Client: The target is MPN domain-containing protein, and I have its sequence and that of the starting binder.

Target sequence: MIVLDNDVQKIIVQHAVDTYPDECCGFLYGNEDSNGRRIISLARVVKNAKDGDKGRRFEISPQDYIAAEKYAEEQQLELLGVYHSHPDHPAIPSEHDRAAAQPFFSYLIISVNNKEPGAIRSWRLNDDGQFDEENNHLITM

Starting binder sequence: MTKKERILRLIKLLKFLMEYFDEEKDKLEEEKREEIREMIDDSYERLEEKVRKNGIDFDEKEIKDGFEEILEWREKYR

Predicted structure:
Amino acid sequence: MIVLDNDVQKIIVQHAVDTYPDECCGFLYGNEDSNGRRIISLARVVKNAKDGDKGRRFEISPQDYIAAEKYAEEQQLELLGVYHSHPDHPAIPSEHDRAAAQPFFSYLIISVNNKEPGAIRSWRLNDDGQFDEENNHLITM
Amino acid sequence: MTKKERILRLIKLLKFLMEYFDEEKDKLEEEKREEIREMIDDSYERLEEKVRKNGIDFDEKEIKDGFEEILEWREKYR
Repeated sequence: MIVLDNDVQKIIVQHAVDTYPDECCGFLYGNEDSNGRRIISLARVVKNAKDGDKGRRFEISPQDYIAAEKYAEEQQLELLGVYHSHPDHPAIPSEHDRAAAQPFFSYLIISVNNKEPGAIRSWRLNDDGQFDEENNHLITM
Repeated sequence: MTKKERILRLIKLLKFLMEYFDEEKDKLEEEKREEIREMIDDSYERLEEKVRKNGIDFDEKEIKDGFEEILEWREKYR
């Protein structure tokens, strides 16, 4: 289960809408409890490093991954996942998303349809290397 | 995650960055190559300190193999 603080949700939604029709991406930080529940308390925007068609793909540079891990340590949080947007497509991971995915990360996907925010869904790789949907719960403060 | 698991994840991320550098170095500007080398050096030093401070055994296979790979890479691009 993944739970987003209200401010995190607002940042992700605004970033996805502002970046439409390109894919946006960023990092998710927080803490994981002993039951595997992830509370996301901070999101950081990152530049989509994809050369070419950003409307259908996103890429995070290796440097940004390393910097994100250092930032998590400085904030005394865990780097728990990545978010990205699907302009004009469902919040369901593509094969490209699966091939690029890393274990342990939650992959939060927000659809944006004709500049309007849509579904937010979360996914994790299982032991067979396929995405299973992770239950998500929005926190309102 | 345990402290050991976090160290192993950071080793994996450094391997990812080293592979990227190996594939792209001829396309990268010198300034960017220097930045990546500095980032790997800094991260290696942080890793070594974490292993020592947390009492993790350097001779554990996963830790040892990871450090050796990073050291080999750093020597190759010294």

Consultant: Everything said here about structure and binding is a computed prediction; none of it has been measured in an assay.

Client: The first step takes the starting design as the template and changes arginine 46 to methionine, in the binder's second helix. What happens?

Consultant: The modelled interface scores level with the template, so the template stays. Arg46 lies against the target's Lys70 and forms a salt bridge with its Glu73. Met46 gives up the salt bridge but still rests on Lys70. Its long, nonpolar side chain probably makes up for some of the lost charge pairing.

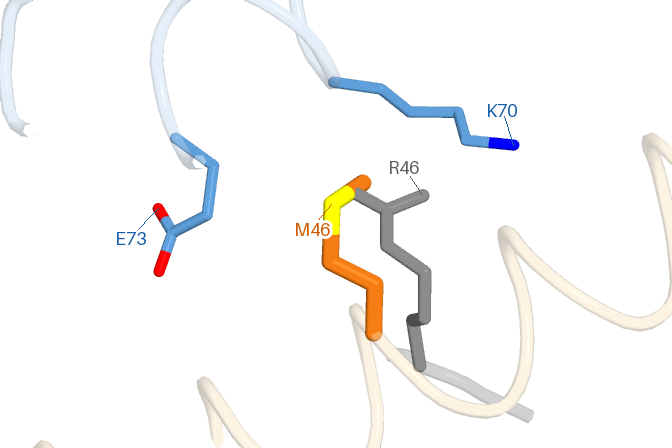
Close-up of arginine 46 to methionine, with the old side chain in gray, the new one in orange and the target's Lys70 and Glu73 in blue. Each close-up shows one of several predicted models, with close polar atoms joined by dashes; the discussion ignores those that don't recur across predictions.

Client: The next step makes three changes together: leucine 14 to lysine in the first helix, and methionine 39 to valine and arginine 46 to histidine in the second. How does the trio fare?

Consultant: It is a poorer predicted binder, and the template is kept. In the template, Leu14 packs against the target's Ile66, Met39 covers Gln63 and Ile66, and Arg46 pairs with Glu73. The model finds no reliable placement for the variant, so its new contacts can't be read. Putting a charged lysine beside Ile66 may hurt, but the three effects can't be separated.

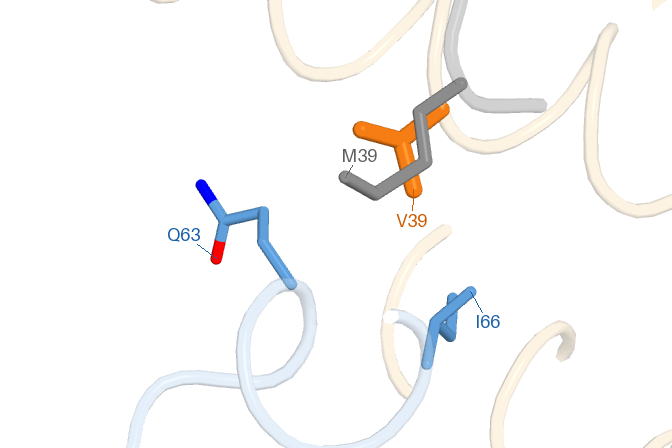
Close-up of methionine 39 to valine, with the target's Gln63 and Ile66.

Client: What if leucine 17, in the first helix, becomes proline?

Consultant: Predicted affinity hardly moves, and the template remains. Leu17 touches the target's Pro62, Gln63 and Ile66, while Pro17 keeps only Ile66. Proline often disturbs helices, so this tolerance is notable. One possible reason is that the side chain facing Ile66 is still nonpolar.

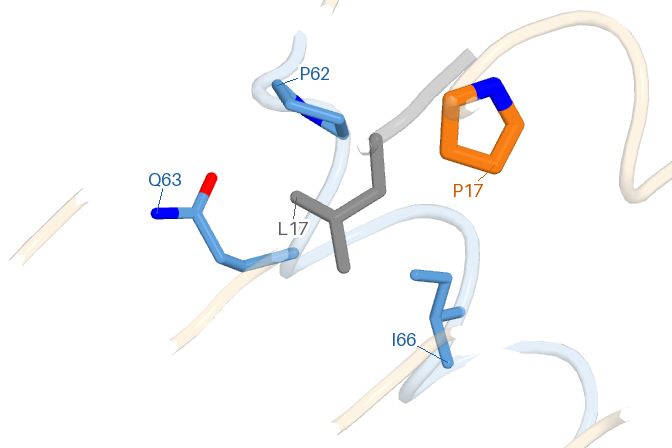
Close-up of leucine 17 to proline, with the target's Pro62, Gln63 and Ile66.

Client: Now glutamate 49 to arginine, in the second helix. Does reversing that charge matter?

Consultant: Yes, the variant is predicted to bind better, and it becomes the template. Yet neither Glu49 nor Arg49 holds a steady contact with the target. The contacts therefore don't explain the gain. A longer-range charge effect is possible, since the target has several acidic residues near this helix.

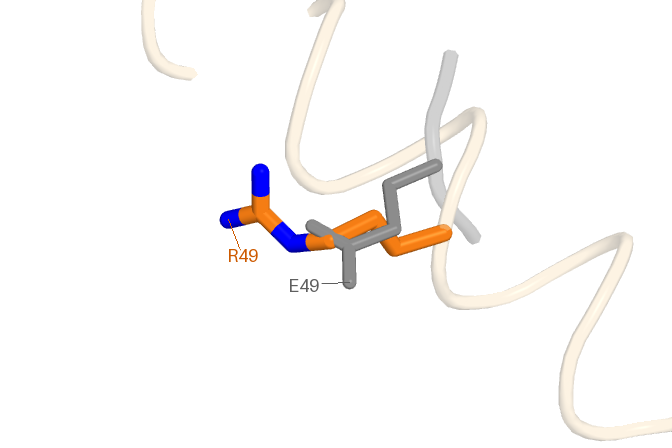
Close-up of glutamate 49 to arginine, where no target residue is close enough to be drawn.

Client: From that new template, the next step combines leucine 17 to glutamate in the first helix with lysine 32 to arginine and arginine 46 to glutamate in the second. What is the result?

Consultant: The modelled interface deteriorates sharply, so the template stands. There, Leu17 packs on the target's Pro62, Gln63 and Ile66, Lys32 only grazes Gln63, and Arg46 forms salt bridges with Glu69 and Glu73. No trustworthy pose emerges for the variant. Glu46 would bring negative charge towards two target glutamates, a likely source of repulsion, though the blame can't be divided among the changes.

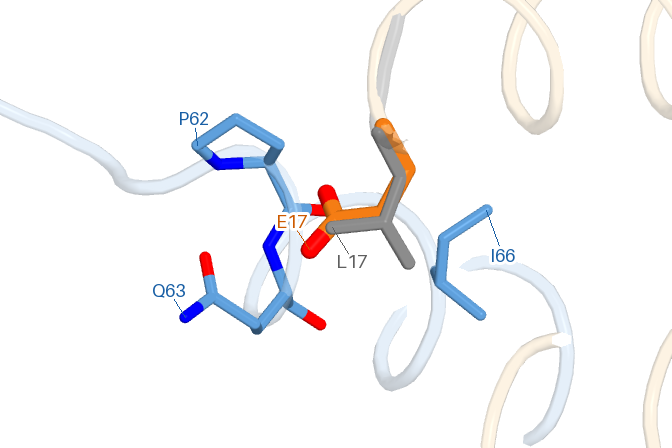
Close-up of leucine 17 to glutamate, laid onto the earlier design's pose, with the target's Pro62, Gln63 and Ile66.

Client: Consider methionine 39 to serine on its own, in the second helix.

Consultant: It scores far below the template in the predictions and is set aside. Met39 packs on the target's Gln63 and Ile66; Ser39 makes only slight contact with either. Serine is small and polar, so it probably leaves the nonpolar Ile66 poorly covered. Elsewhere, Arg6 loses its salt bridge with the target's Glu78 and Asp42 loses its own with Lys70, while Arg9 gains one with Glu69.

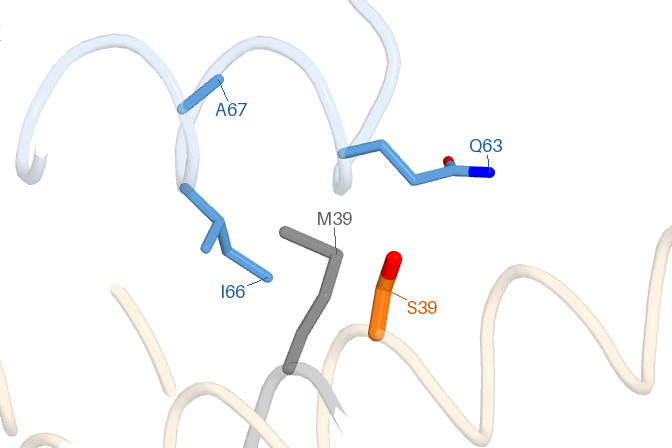
Close-up of methionine 39 to serine, with the target's Gln63, Ile66 and Ala67.

Client: And phenylalanine 16 to leucine, in the first helix?

Consultant: This is a far better predicted binder, and it becomes the template. The local contacts don't account for the size of the gain: Phe16 packs on the target's Gln102, whereas Leu16 just brushes Pro62, Tyr65 and Gln102. Other contacts rearrange. The backbone of Met1 gains a hydrogen bond to Glu78, and Arg6 trades its salt bridge with Glu78 for one with Glu69. A smaller side chain may let the helix settle differently, but that is only an inference.

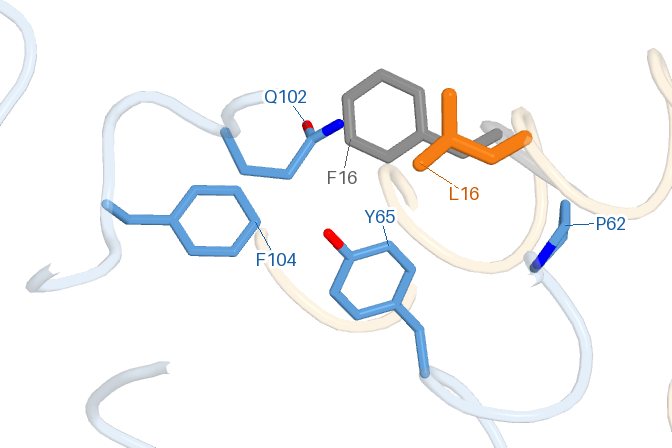
Close-up of phenylalanine 16 to leucine, with the target's Pro62, Tyr65, Gln102 and Phe104.

Client: With Leu16 in place, the following step changes leucine 13 to threonine and leucine 17 to lysine in the first helix, plus isoleucine 36 to alanine in the second. How does it do?

Consultant: Predicted affinity falls a long way, and the template is unchanged. Leu13 packs on the target's Tyr65 and Phe104, Leu17 on Pro62, Gln63 and Ile66, and Ile36 on Gln63. The variant has no dependable pose to compare. All three changes remove nonpolar bulk or add polarity, which plausibly weakens a greasy contact surface, but no single one can be held responsible.

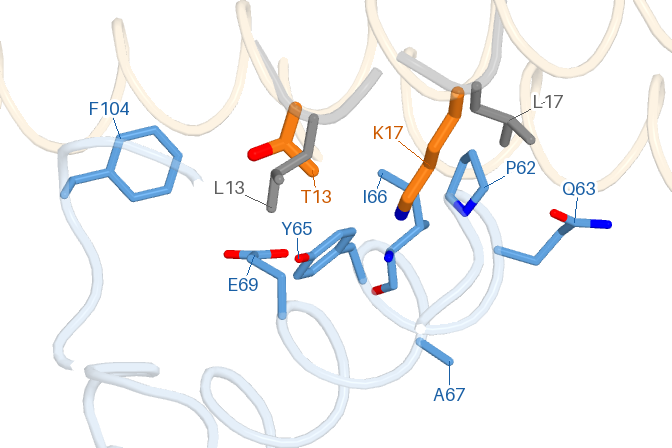
Close-up of leucine 13 to threonine and leucine 17 to lysine, laid onto the earlier design's pose, with the target's Pro62, Gln63, Tyr65, Ile66, Ala67, Glu69 and Phe104.

Client: Suppose leucine 13 is changed alone, to valine, which is also nonpolar.

Consultant: The variant is predicted to bind much worse, so the template holds. Leu13 contacts the target's Tyr65 and Phe104. Val13 touches Pro62, Tyr65 and Ile66 instead, and the whole binder shifts. Valine's shorter side chain probably can't fill leucine's place, even though it makes contacts of its own.

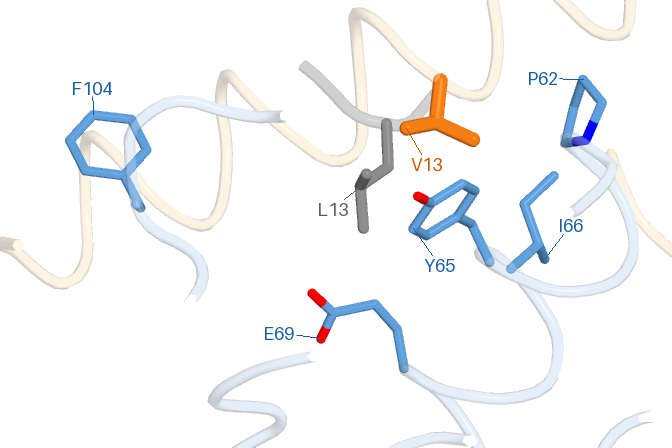
Close-up of leucine 13 to valine, with the target's Pro62, Tyr65, Ile66, Glu69 and Phe104.

Client: Back to position 39 in the second helix: methionine to phenylalanine, a larger side chain this time?

Consultant: The modelled interface again deteriorates greatly, and the template stays. Met39 sits on the target's Gln63 and Ile66; Phe39 keeps both and adds Ala67. The binder moves, however, and Met1 loses its backbone hydrogen bond to Glu78. The bulky, rigid ring may force that movement, so more contact at one position does not mean a better prediction overall.

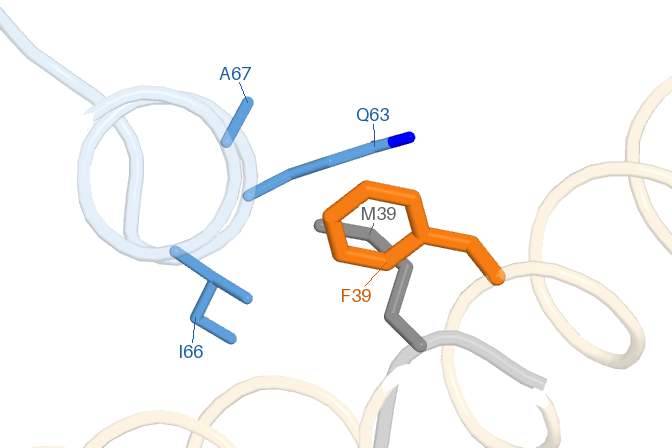
Close-up of methionine 39 to phenylalanine, with the target's Gln63, Ile66 and Ala67.

Client: The next step alters arginine 9 to leucine and lysine 12 to alanine in the first helix, and isoleucine 40 to valine in the second. What comes of it?

Consultant: The trio scores above the template, a plain gain, and becomes the new one. Arg9 packs on the target's Phe104 and hydrogen-bonds to its backbone, but lies near the like-charged Arg38. Leu9 packs on Phe105. Lys12 gives up a hydrogen bond to Gln102 and contact with Phe104, and Ala12 rests on Pro103. Position 40 has no steady contact either way. Relieving the charge clash with Arg38 may help, though the changes were never tested apart.

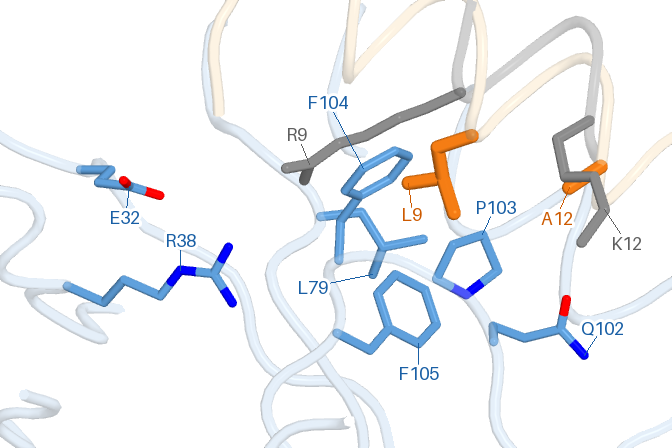
Close-up of arginine 9 to leucine and lysine 12 to alanine, with the target's Glu32, Arg38, Leu79, Gln102, Pro103, Phe104 and Phe105.

Client: What about methionine 1 to serine, in the loop before the first helix?

Consultant: There is no real difference in predicted binding, and the template remains. Met1 forms backbone hydrogen bonds to the target's Glu32 and Glu78 and packs on Leu80 and Phe104. Ser1 keeps the backbone bond to Glu32, reaches Glu78 with its side chain and still touches Phe104. Its polar hydroxyl probably offsets the lost contact with Leu80.

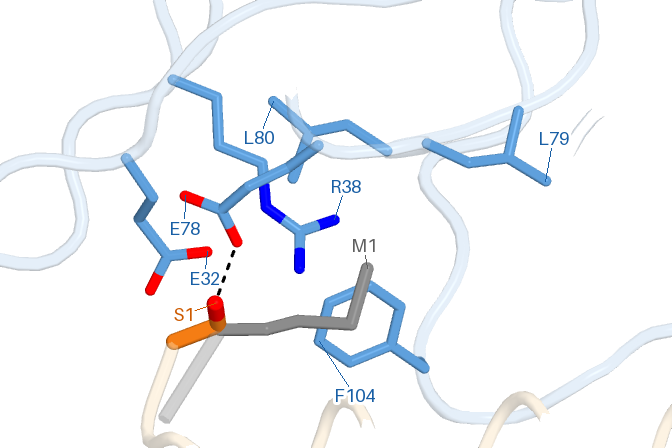
Close-up of methionine 1 to serine, with the target's Glu32, Arg38, Glu78, Leu79, Leu80 and Phe104.

Client: Next is leucine 8 to tyrosine, in the first helix.

Consultant: The two designs are predicted to bind about equally well, so the template is kept. Leu8 packs on the target's Phe104, and Tyr8 does the same. An aromatic ring can plausibly cover a phenylalanine as well as leucine does.

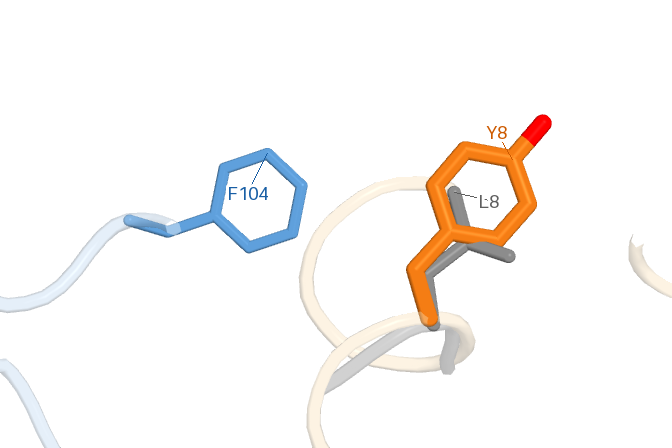
Close-up of leucine 8 to tyrosine, with the target's Phe104.

Client: Glutamate 5, also in the first helix, touches that same phenylalanine. Does isoleucine suit it better?

Consultant: No, it is a poorer predicted binder, and the template stands. Both Glu5 and Ile5 pack on the target's Phe104, so the direct contact isn't the difference. Met1, though, loses its backbone hydrogen bonds to Glu32 and Glu78 and its packing on Leu80. Those losses may explain the decline.

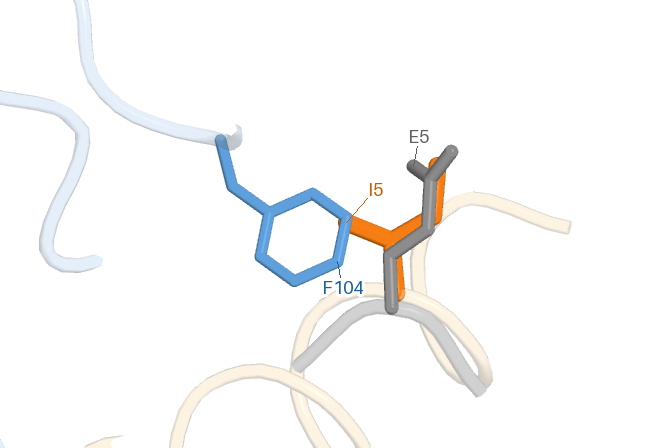
Close-up of glutamate 5 to isoleucine, with the target's Phe104.

Client: Would leucine at position 5 avoid that problem?

Consultant: Predicted affinity falls here too, and the template is retained. Leu5 still packs on the target's Phe104, but Met1 no longer touches Leu80, Ala12 leaves Pro103 and Leu13 leaves Gln102. Added nonpolar character at position 5 seems not to repay those losses.

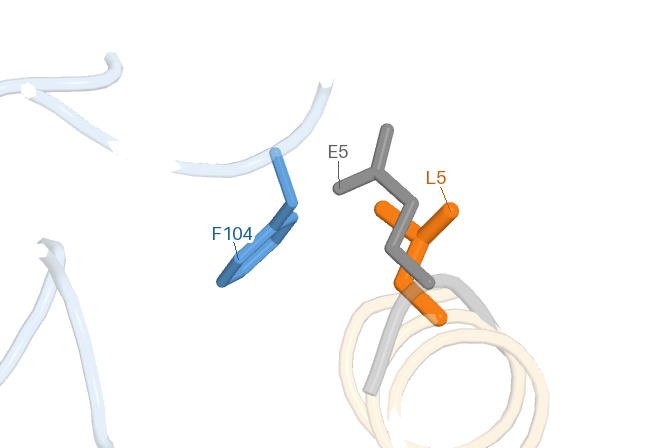
Close-up of glutamate 5 to leucine, with the target's Phe104.

Client: Another combination, all in the first helix: glutamate 5 to threonine, leucine 13 to valine and leucine 14 to phenylalanine.

Consultant: It is predicted to bind far worse, leaving the template in place. Thr5 has only a faint contact with the target's Phe104. Val13 swaps Glu69 and Gln102 for Pro62 and Ile66 while keeping Tyr65. Phe14 loses Leu14's packing on Ile66. Valine 13 also did badly alone, so it may contribute, but the share of each change is unknown.

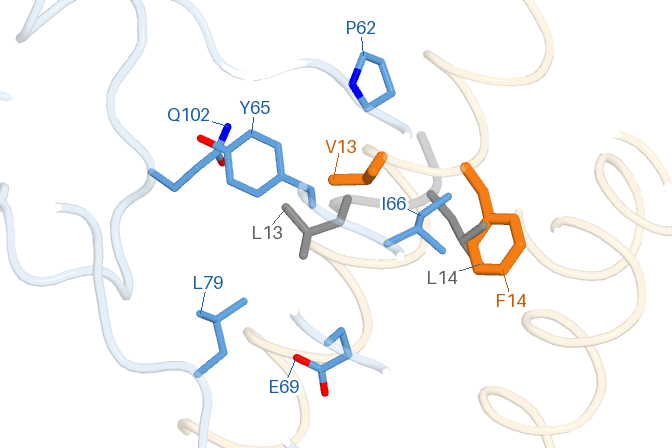
Close-up of leucine 13 to valine and leucine 14 to phenylalanine, with the target's Pro62, Tyr65, Ile66, Glu69, Leu79 and Gln102.

Client: And glutamate 31 to serine, in the second helix?

Consultant: The prediction is essentially unchanged, and so is the template. Neither Glu31 nor Ser31 has a steady target contact, which fits the lack of effect.

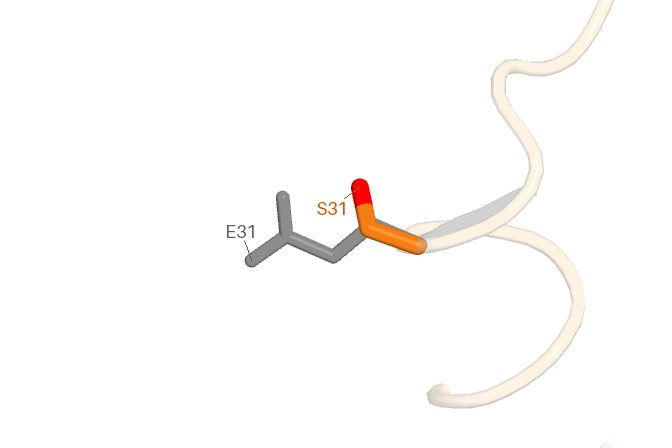
Close-up of glutamate 31 to serine, where no target residue is close enough to be drawn.

Client: Which design is the overall best, then?

Consultant: It is the template carrying arginine 49, leucine 16, leucine 9, alanine 12 and valine 40, and it is predicted to bind far better than the starting design.

Final binder sequence: MTKKERILLLIALLKLLMEYFDEEKDKLEEEKREEIREMVDDSYERLERKVRKNGIDFDEKEIKDGFEEILEWREKYR

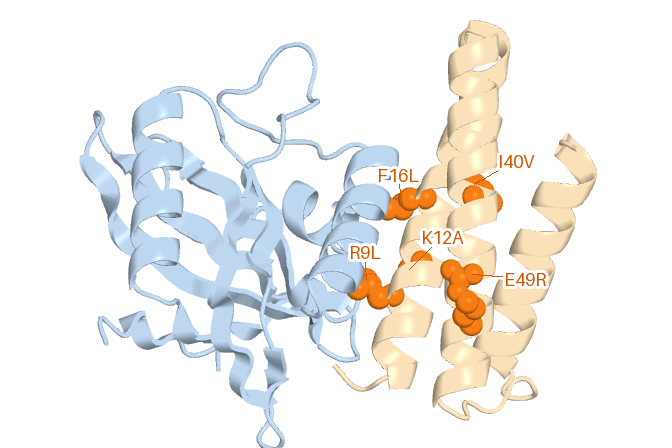
The whole final complex, with the target in pale blue, the binder in pale orange and the side chains that differ from the start as orange spheres.

Client: What does this target want from a binder?

Consultant: The predictions favor a nonpolar strip on the first helix, set against the target's Pro62, Gln63, Tyr65 and Ile66. Position 13 wants leucine: valine alone is much worse. Leucine is favored over phenylalanine at 16. Position 17 tolerates proline, while the glutamate and lysine variants fail only in combinations, so avoiding charge there is sensible but unproven. Leucine 14 is likewise worth keeping, with the same caution.

On the second helix, methionine suits position 39, over Gln63 and Ile66; serine and phenylalanine both do much worse. Nearby, the target offers Glu69, Glu73 and Lys70. Arg46 and Lys50 pair with the glutamates and Asp42 with the lysine. Methionine can replace Arg46, but glutamate there is a risk, seen only in a combination. Arginine at 49 is favored without a contact to explain it.

Towards the target's Pro103, Phe104 and Phe105, leucine 9 and alanine 12 are favored as part of a set. Position 8 accepts leucine or tyrosine. Keep glutamate at 5, since isoleucine and leucine both score below it, and either methionine or serine at 1. Above all, judge a change by the whole modelled interface: a side chain can gain contacts while the design as a whole gets worse.